The target is a bacterial PemK-like family protein.

Target sequence: MMSEPYPTFSLVRVPFPFTDRTTMKRRPALVVSAPHFQSNSGHLVLAMVTSATKSSWPLDWSIQELEGTGLPKPCMVRLKLFSLDERLILNGLGALAKSDRIGVAECLRQLLPLQ

Starting antibody Fv, with each chain numbered sequentially: VH: EVQLVESGGGLVQPGGSLRLSCAASGFTFSNYYMNWVRQAPGKGLEWVGEIEPKQGGGTTHYAESVKGRFTISRDDSKNSLYLQMNSLKTEDTAVYYCARVEEIEEGGGPSAVILDPWGQGTTVTVSS VL: DIVMTQTPLSLSVTPGQPASISCKSSQSLEFMGEDNELNWVLQKPGQSPQRLIYEASNRFSGVPDRFSGSGSGTDFTLKISRVEAEDVGVYYCMQLFGPTTFGQGTKLEIK

The two are predicted to dock like this:
């Protein structure tokens, strides 16, 4: 039967590198697509989540509230966006807290200046 | 070719001051965390401190042994990292290295960092 | 701070024989059951440190395959299957998760 789509700003575990053959590591990622996009396409758009807080990338967002995220330590959302077939999502981890959703949404707005 | 070259080391008396420089080339210096690491004669590596990229606020962090006496700064327009050392003590005698915090995409994806490259080092001797 | 403890602190090895170096961290370096944020560097005599292993087990380009890293959580090992003269130097484990810390170093010598 159809699985329910992931809400925007859900945290999920995905294979890395993002292939259907051999997964070397399982990593967290942030859903940035709308649930109806997943329902209609069978794909999600995701941002990377990294614990490498001593590295830098434009428009990184440091996650302020870990409770409810399923993340074991401080991480950043990194806007290296990618799409993934929903069948490759390994499992849900949680979701961002409200303040972090606002922060990431602003970073996305700056990345994708819609005119 | 990615390179880091330290300079400014020398002989200084206790209580004195010295400023070290690290010249960077071959990469976009402004994007990287930078570190100072020192090595006393015959001893192991000891972290001194780090500085964030300016886009991350340019914040500095220091080992407890140097806090309040050492100041790390950067000049992105000159691709240069600095260590201002004040109130020097004999235990500050060491070779001082600068090192870049590089992200390793393949092995760690978004979670792997390492110190690479390291400079050749510059020697600071604090002696009466 | 995360304390990194290496053993042994000194190792004397006949050429062609294996060597093994242990590193223990005071906190787990494991992220999400997959990534181990432990690095190894080598300082050859008279030189600055150079990269060797990242994420506990991955060799950098140019590092001979006789070097291998393993371990997870708090316990890590660097092995050299057949020590050569060029392997002389001091090996450090290190981490960058918190304030950077290094193990004490293991001096490898040829006897």
């Amino acid at each position: 039967m159809m699985s329910e789509p992931y809400p925007t700003f859900s945290l999920v575990r995905v294979p890395f590198p993002f292939t259907d053959r051999t997964t070397m590591k399982r990593r967290p990622a942030l859903v940035v697509s709308a649930p109806h996009f997943q329902s209609n396409s069978g794909h999600l758009v995701l941002a990377m989540v990294t614990s490498a807080t001593k590295s830098s990338w434009p428009l990184d967002w440091s996650i302020q509230e870990l409770e409810g995220t399923g993340l074991p330590k401080p991480c950043m959302v990194r806007l290296k966006l990618f799409s993934l077939d929903e069948r490759l999502i390994l499992n849900g981890l949680g979701a961002l807290a409200k303040s972090d959703r606002i922060g990431v949404a602003e970073c996305l707005r700056q990345l994708l200046p819609l005119q | 070719e990615v390179q880091l070259v330290e300079s400014g080391g020398g002989l200084v008396q206790p209580g004195g001051s010295l400023r070290l420089s690290c010249a960077a080339s071959g990469f976009t210096f402004s994007n990287y965390y930078m570190n100072w690491v020192r090595q006393a004669p015959g001893k192991g590596l000891e972290w001194v401190g780090e500085i964030e990229p300016k886009q991350g606020g340019g914040t500095t962090h220091y080992a407890e042994s140097v806090k309040g006496r050492f100041t790390i700064s950067r000049d992105d327009s000159k691709n240069s990292l600095y260590l201002q050392m004040n109130s020097l003590k004999t235990e500050d005698t060491a070779v001082y290295y600068c090192a870049r915090v590089e992200e390793i995409e393949e092995g760690g994806g978004p979670s792997a960092v390492i110190l690479d490259p390291w400079g050749q080092g510059t020697t600071v001797t604090v002696s009466s | 701070d995360i304390v990194m403890t290496q053993t042994p602190l000194s190792l004397s090895v006949t050429p062609g024989q294996p060597a093994s170096i242990s590193c223990k961290s005071s906190q787990s370096l494991e992220f999400m059951g997959e990534d181990n944020e432990l690095n190894w560097v080598l300082q050859k005599p008279g030189q600055s440190p150079q990269r060797l292993i990242y994420e506990a087990s991955n060799r950098f380009s140019g590092v001979p395959d006789r070097f291998s890293g393993s371990g997870s959580g708090t316990d890590f090992t660097l092995k050299i299957s057949r020590v050569e003269a060029e392997d002389v130097g001091v090996y450090y484990c290190m981490q960058l998760f918190g304030p950077t810390t290094f193990g004490q170093g293991t001096k490898l010598e040829i006897k």

All structures and changes in binding described here are computed predictions, not measurements.

## Mutant 1: heavy 50, 55 and 111

Heavy E50→N and Q55→N in CDR-H2, with S111→W in CDR-H3, are predicted to be severely damaging. In the starting design, heavy E50 forms a salt bridge with target K54, heavy Q55 hydrogen-bonds to target S56, and heavy S111 grazes target R27, T50 and A52. The mutant cannot be placed reliably on the target. Removing a charge pair or crowding a small site with tryptophan could each be responsible. The starting design remains the running best.

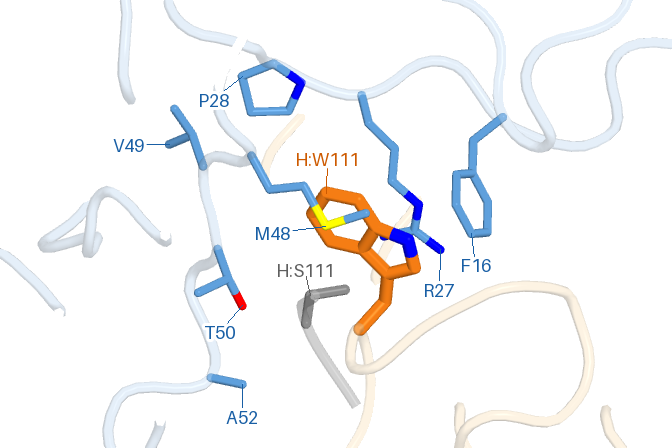
Heavy S111→W laid onto the earlier design's pose near target R27, T50 and A52, with the old side chain gray, the new one orange and target residues blue. Here and below, any dashes link polar atoms that lie close in one sampled model; some don't hold up in repeat predictions, and the text doesn't count them.

## Mutant 2: heavy 103 and 105

Heavy E103→D and E105→N, both in CDR-H3, are predicted to be tolerated. The shorter acid at heavy 103 still pairs with target R78 and adds a hydrogen bond to target S55. Heavy N105 gives up the salt bridge to target K80, the antibody shifts, and heavy P110 no longer rests on target T50. These changes may offset one another or may each matter little. Neither mutation is kept.

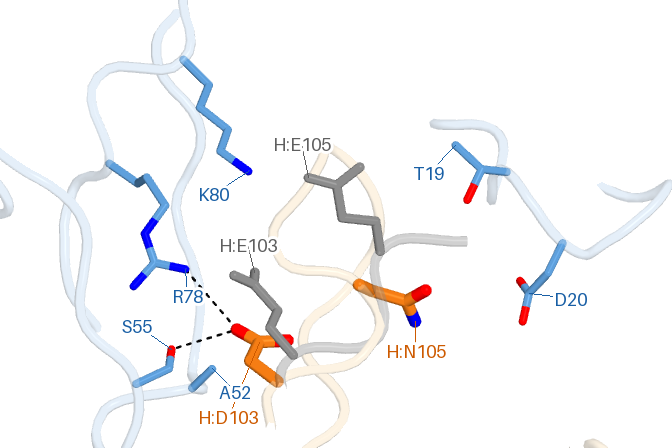
Heavy E103→D and E105→N with target D20, S55, R78 and K80.

## Mutant 3: light 31 and 34

With light F31→Y and E34→W in CDR-L1, predicted affinity is much lower. Light F31 normally nestles among target P28, S51, P72, K73 and C75, while light E34 pairs with target R26. No dependable model of the new complex emerges. A hydroxyl may be awkward in the phenylalanine's site, and tryptophan cannot supply the acid's charge, but the two effects cannot be separated.

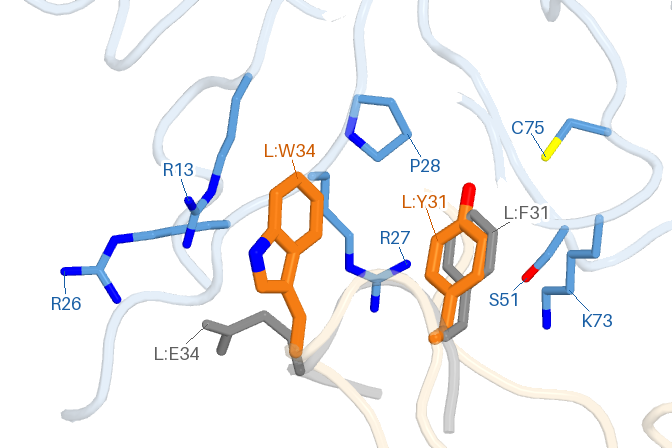
Light F31→Y and E34→W with target R26, P28, S51, K73 and C75.

## Mutant 4: heavy 31, 107 and 109

Heavy N31→F in CDR-H1, with G107→V and G109→Y in CDR-H3, is predicted to boost binding greatly. As glycine, heavy 109 only brushes target F16 and R27. Tyrosine lies against both, extends to target V49 and T50, and hydrogen-bonds to the V49 backbone. Heavy V107 meets target P17, and the backbone of heavy F31 bonds to target S56, which loses its bond to heavy Q55.

New hydrogen bonds also join the heavy G108 backbone to target K80 and light E34 to the target R26 backbone. The tyrosine looks like the largest contributor, since its ring covers surface that glycine leaves open, but it is not tested alone. All three mutations enter the running best.

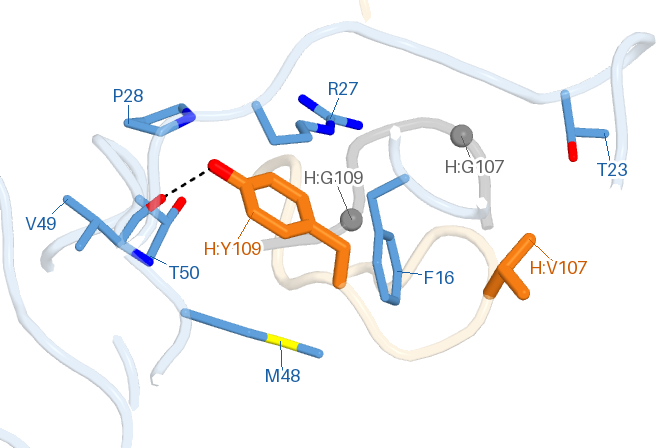
Heavy G109→Y and G107→V with target F16, R27, V49 and T50.

## Mutant 5: heavy 31, 32 and 109

Heavy F31→N, Y32→H and Y109→I are predicted to diminish binding sharply. Isoleucine at heavy 109 touches target F16 and M48 but lacks the tyrosine's contacts with target R27, V49 and T50, including the hydrogen bond. Heavy 31 also loses its bond to target S56. This suggests that a hydrophobic side chain alone is not enough at heavy 109, although the CDR-H1 mutations may share the cost.

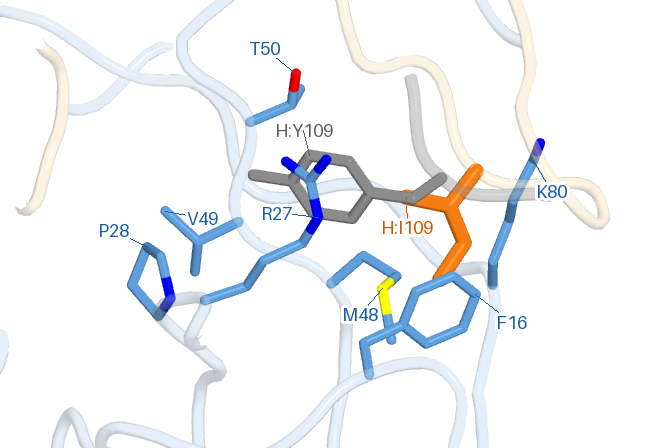
Heavy Y109→I with target F16, R27, M48, V49 and T50.

## Mutant 6: heavy 101, 105 and 107

Predicted affinity is far lower with heavy V101→D, E105→W and V107→M, all in CDR-H3. In the running best, these positions contact target K54, K80 and P17, respectively. The mutant's binding geometry is too uncertain to interpret. An aspartate near a lysine may sound attractive, but putting a charge where valine packs can carry a desolvation cost, and the two larger side chains may also disturb the loop.

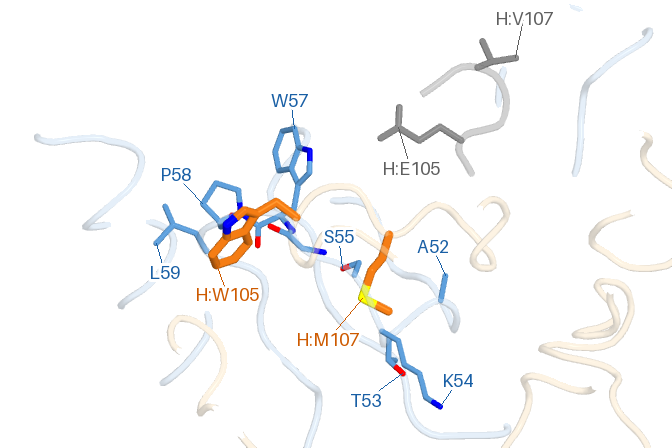
Heavy V107→M and E105→W laid onto the earlier design's pose, with target residues A52 through L59.

## Mutant 7: heavy 31 and 101, light 97

Heavy F31→R and V101→I, with light F97→L in CDR-L3, leave predicted affinity about level. Heavy R31 keeps the hydrogen bond to target S56, understandably, since it comes from the antibody's backbone. Heavy I101 sits against target K54 as valine does. Light L97 makes only slight contact with target K73, which loses its salt bridge to light E37 but gains a bond to the light E30 backbone. These positions seem to allow some variation, and the running best is unchanged.

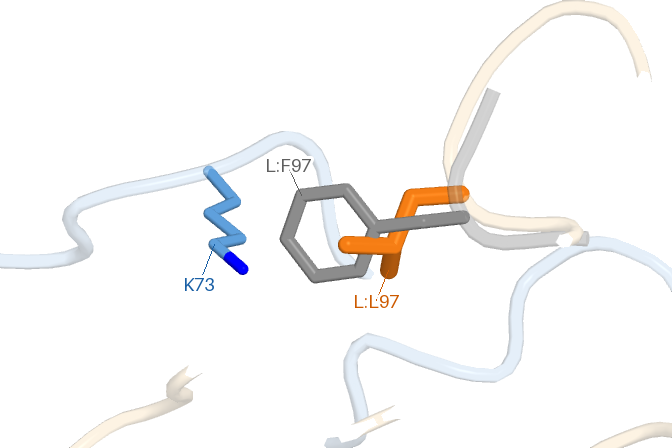
Light F97→L with target K73.

## Mutant 8: heavy 110, light 34

The pairing of heavy P110→T with light E34→W is predicted to be highly damaging. Heavy P110 lies against target T50 and R78, with its backbone bonded to T50. Light E34 contacts target K25 and holds target R26 by both side chain and backbone. The mutant yields no trustworthy arrangement. Losing proline's rigidity could loosen CDR-H3, but light E34→W also appears in mutant 3, which casts suspicion on that mutation.

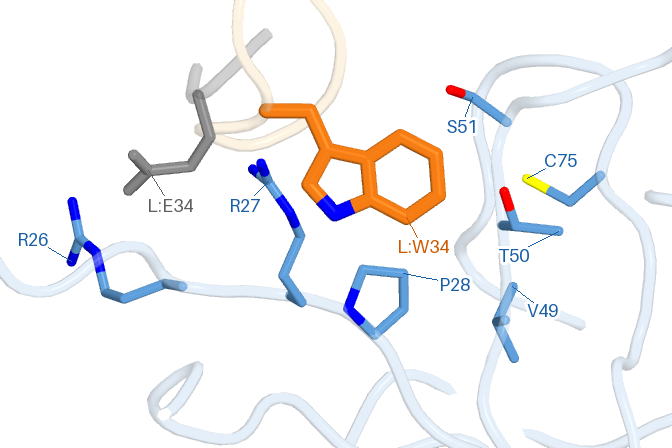
Light E34→W with target R26, R27 and P28.

## Mutant 9: light 31 and 100

Light F31→Q and T100→Q are predicted to diminish binding greatly. Light T100, in CDR-L3, only skims target K54, whereas light F31 fills the site bounded by target P28, P72 and C75. Where the mutant would sit is unclear. The likelier cause is the loss of the ring, because a flexible, polar glutamine is a poor match for proline and cysteine surfaces.

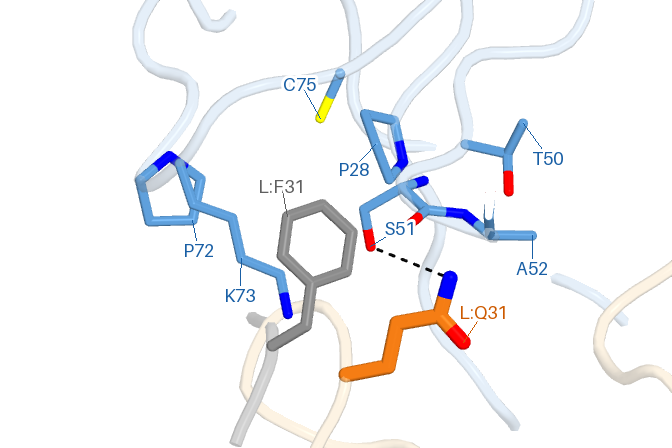
Light F31→Q with target P28, S51, P72, K73 and C75.

## Mutant 10: heavy 109 and 110, light 32

Combining heavy Y109→W and P110→N with light M32→H gives much lower predicted affinity. The original heavy pair covers the target strand around V49 and T50, and light M32 lies on a hydrophobic patch of target P28, P72 and L93. Without a credible structure, the cause stays open. Tryptophan lacks tyrosine's hydroxyl, asparagine frees a backbone that proline restrains, and histidine brings polarity to a nonpolar surface.

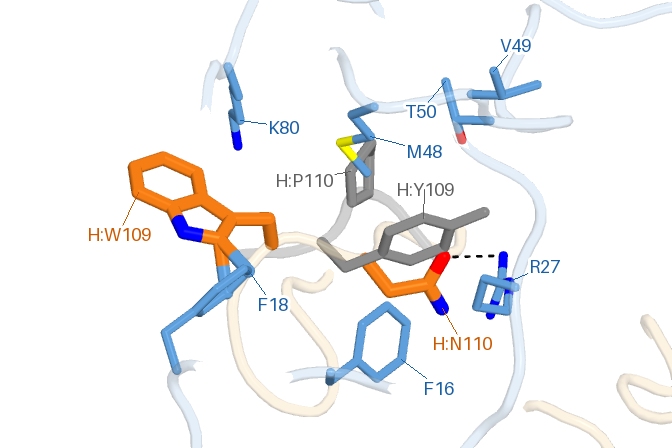
Heavy Y109→W and P110→N with target F16, R27, V49 and T50.

## Mutant 11: heavy 31 and 109, light 37

Heavy F31→Y and Y109→T, together with light E37→L, are predicted to be very damaging. The model does not settle on a binding mode, so only the old contacts offer guidance. Threonine is probably too short to span target F16, R27, V49 and T50 as heavy Y109 does. Leucine can reproduce neither the hydrogen bond from light E37 to target S51 nor its salt bridge with target K73.

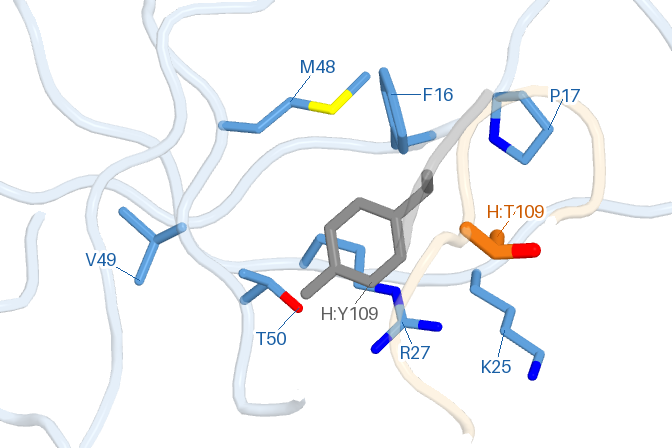
Heavy Y109→T with target F16, R27, V49 and T50.

## Mutant 12: heavy 32 and 111, light 34

For heavy Y32→F and S111→G with light E34→D, predicted affinity is markedly lower. Light D34 still touches target K25 and bonds to the target R26 backbone, but the salt bridge with R26 is gone. Aspartate has the same charge as glutamate and apparently too little reach here.

Heavy Y109 also stops packing against target V49 and T50, and heavy P110 loses its bond to T50, perhaps because the neighbouring glycine loosens the loop. New contacts with target F16, T53 and S56 do not appear to compensate.

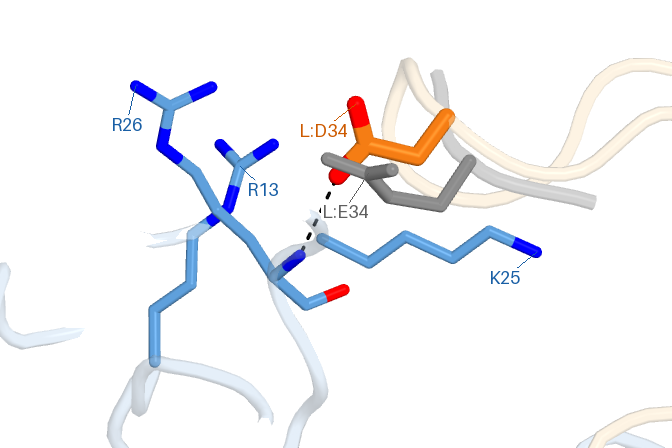
Light E34→D with target R13, K25 and R26.

## Mutant 13: heavy 33 and 111

Heavy Y33→T and S111→R are predicted to diminish binding, though less steeply. In CDR-H1, heavy 33 trades packing against target K54 for a hydrogen bond to its backbone. Heavy R111 puts a positive charge beside target K25 and R27, where repulsion is a plausible cost. The bond from heavy F31 to target S56 and the packing of heavy Y109 against target V49 also disappear.

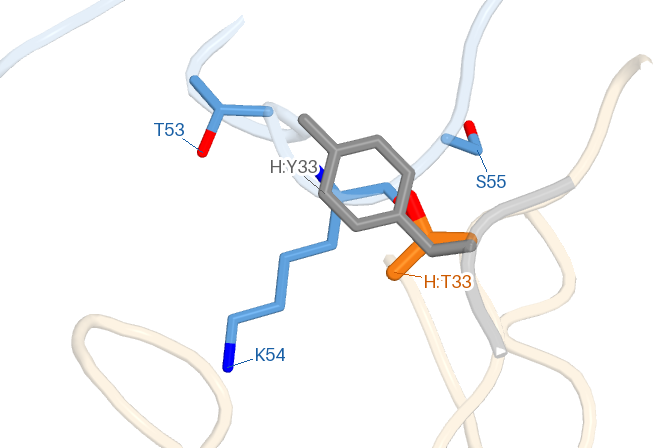
Heavy Y33→T with target T53, K54 and S55.

## Mutant 14: heavy 106, light 34

Heavy E106→Q and light E34→S are predicted to be strongly damaging. Heavy E106 forms salt bridges with target K25 and R27, and light E34 with target R26. Both replacements still touch the target and hydrogen-bond to it, but neither carries a charge. Neutral hydrogen bonds seem a poor substitute along this basic stretch, although lost packing at target P17 and V49 may contribute.

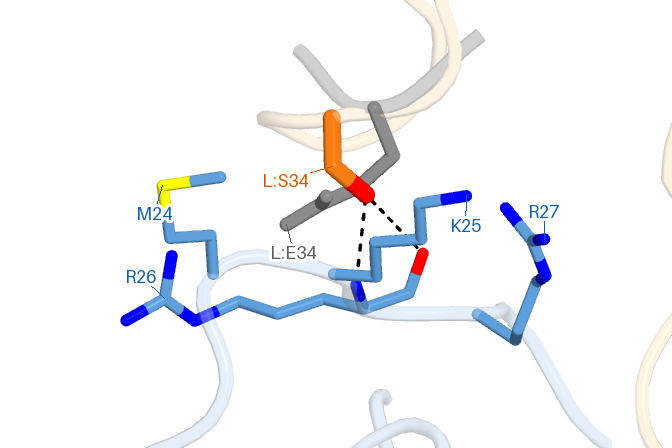
Light E34→S with target K25, R26 and R27.

## Mutant 15: heavy 56 and 107

Heavy G56→K in CDR-H2 and V107→G in CDR-H3 are predicted to be advantageous. Glycine at heavy 56 has no lasting contact, whereas lysine lies along target S56 and reaches target D60 to form a salt bridge. Heavy 107 gives up its close contact with target P17, and heavy F31 loses its backbone bond to target S56. The new charge pair is the likeliest source of the gain, though it is not tested separately. Both mutations join the running best.

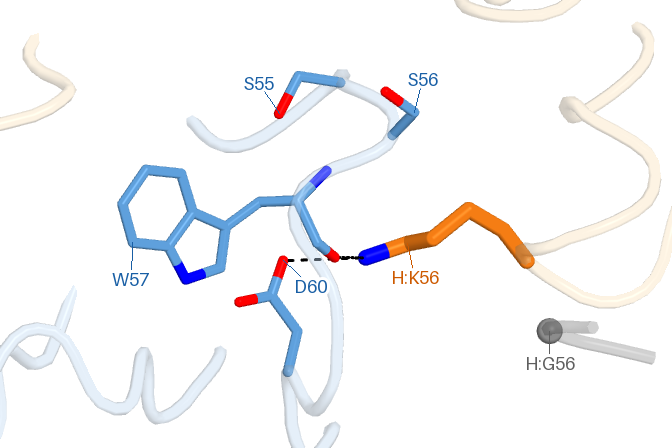
Heavy G56→K with target S55, S56, W57 and D60.

## Mutant 16: heavy 31 and 107, light 98

Heavy F31→M and G107→D, with light G98→A, are predicted to be tolerated. Heavy M31 rests on target S56 as phenylalanine does, heavy D107 meets target P17, and light A98 just reaches target K54. Contact with P17 again seems to count for little. None of these mutations is carried forward.

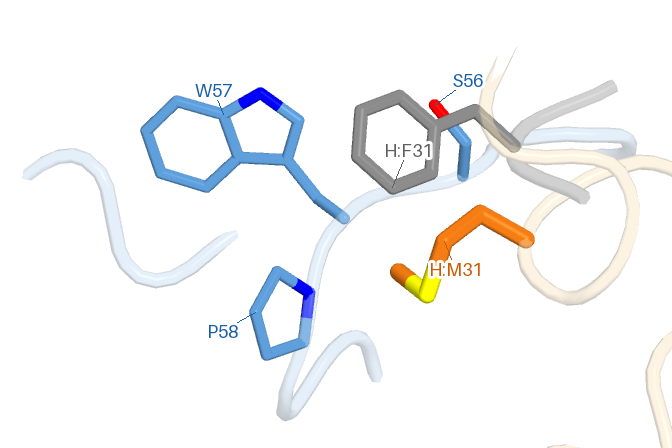
Heavy F31→M with target S56, W57 and P58.

## The resulting design

Mutant 15 is the best overall. It differs from the start by heavy N31→F, G56→K and G109→Y, its predicted affinity is much higher, and its interface is modelled with confidence.

Its sequence: VH: EVQLVESGGGLVQPGGSLRLSCAASGFTFSFYYMNWVRQAPGKGLEWVGEIEPKQKGGTTHYAESVKGRFTISRDDSKNSLYLQMNSLKTEDTAVYYCARVEEIEEGGYPSAVILDPWGQGTTVTVSS VL: DIVMTQTPLSLSVTPGQPASISCKSSQSLEFMGEDNELNWVLQKPGQSPQRLIYEASNRFSGVPDRFSGSGSGTDFTLKISRVEAEDVGVYYCMQLFGPTTFGQGTKLEIK

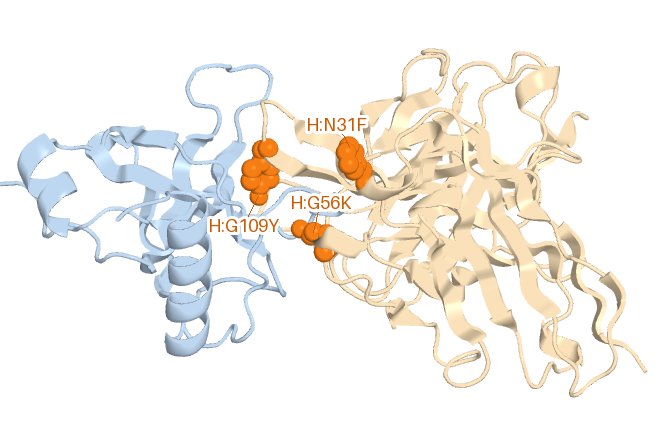
The whole final complex, with the target pale blue, the antibody pale orange and the side chains that differ from the start as orange spheres.

## What this target wants from a binder

The predictions favor acids facing the target's many basic residues. The strongest case is target K25, R26 and R27, met by heavy E106 and light E34 and D35. Every mutant that replaces light E34 fares much worse, even with aspartate, though each carries other mutations. Heavy E50 and an acid at heavy 103 pair with target K54 and R78. A positive charge suits heavy 56, where lysine reaches target D60.

For packing, the predictions favor tyrosine at heavy 109 and proline at heavy 110 around target V49 and T50, with phenylalanine at light 31 and methionine at light 32 against target P28 and P72. There is more latitude at heavy 31, 105 and 107, and conservative changes appear acceptable at heavy 101 and light 97 and 98.

They argue against bulk or positive charge at heavy 111, nonaromatic side chains or tryptophan at heavy 109, more polar residues at light 31 and 32, and neutralizing the acids that face target K25 to R27. Because the mutations come in groups, each of these preferences is an inference from the combinations tried.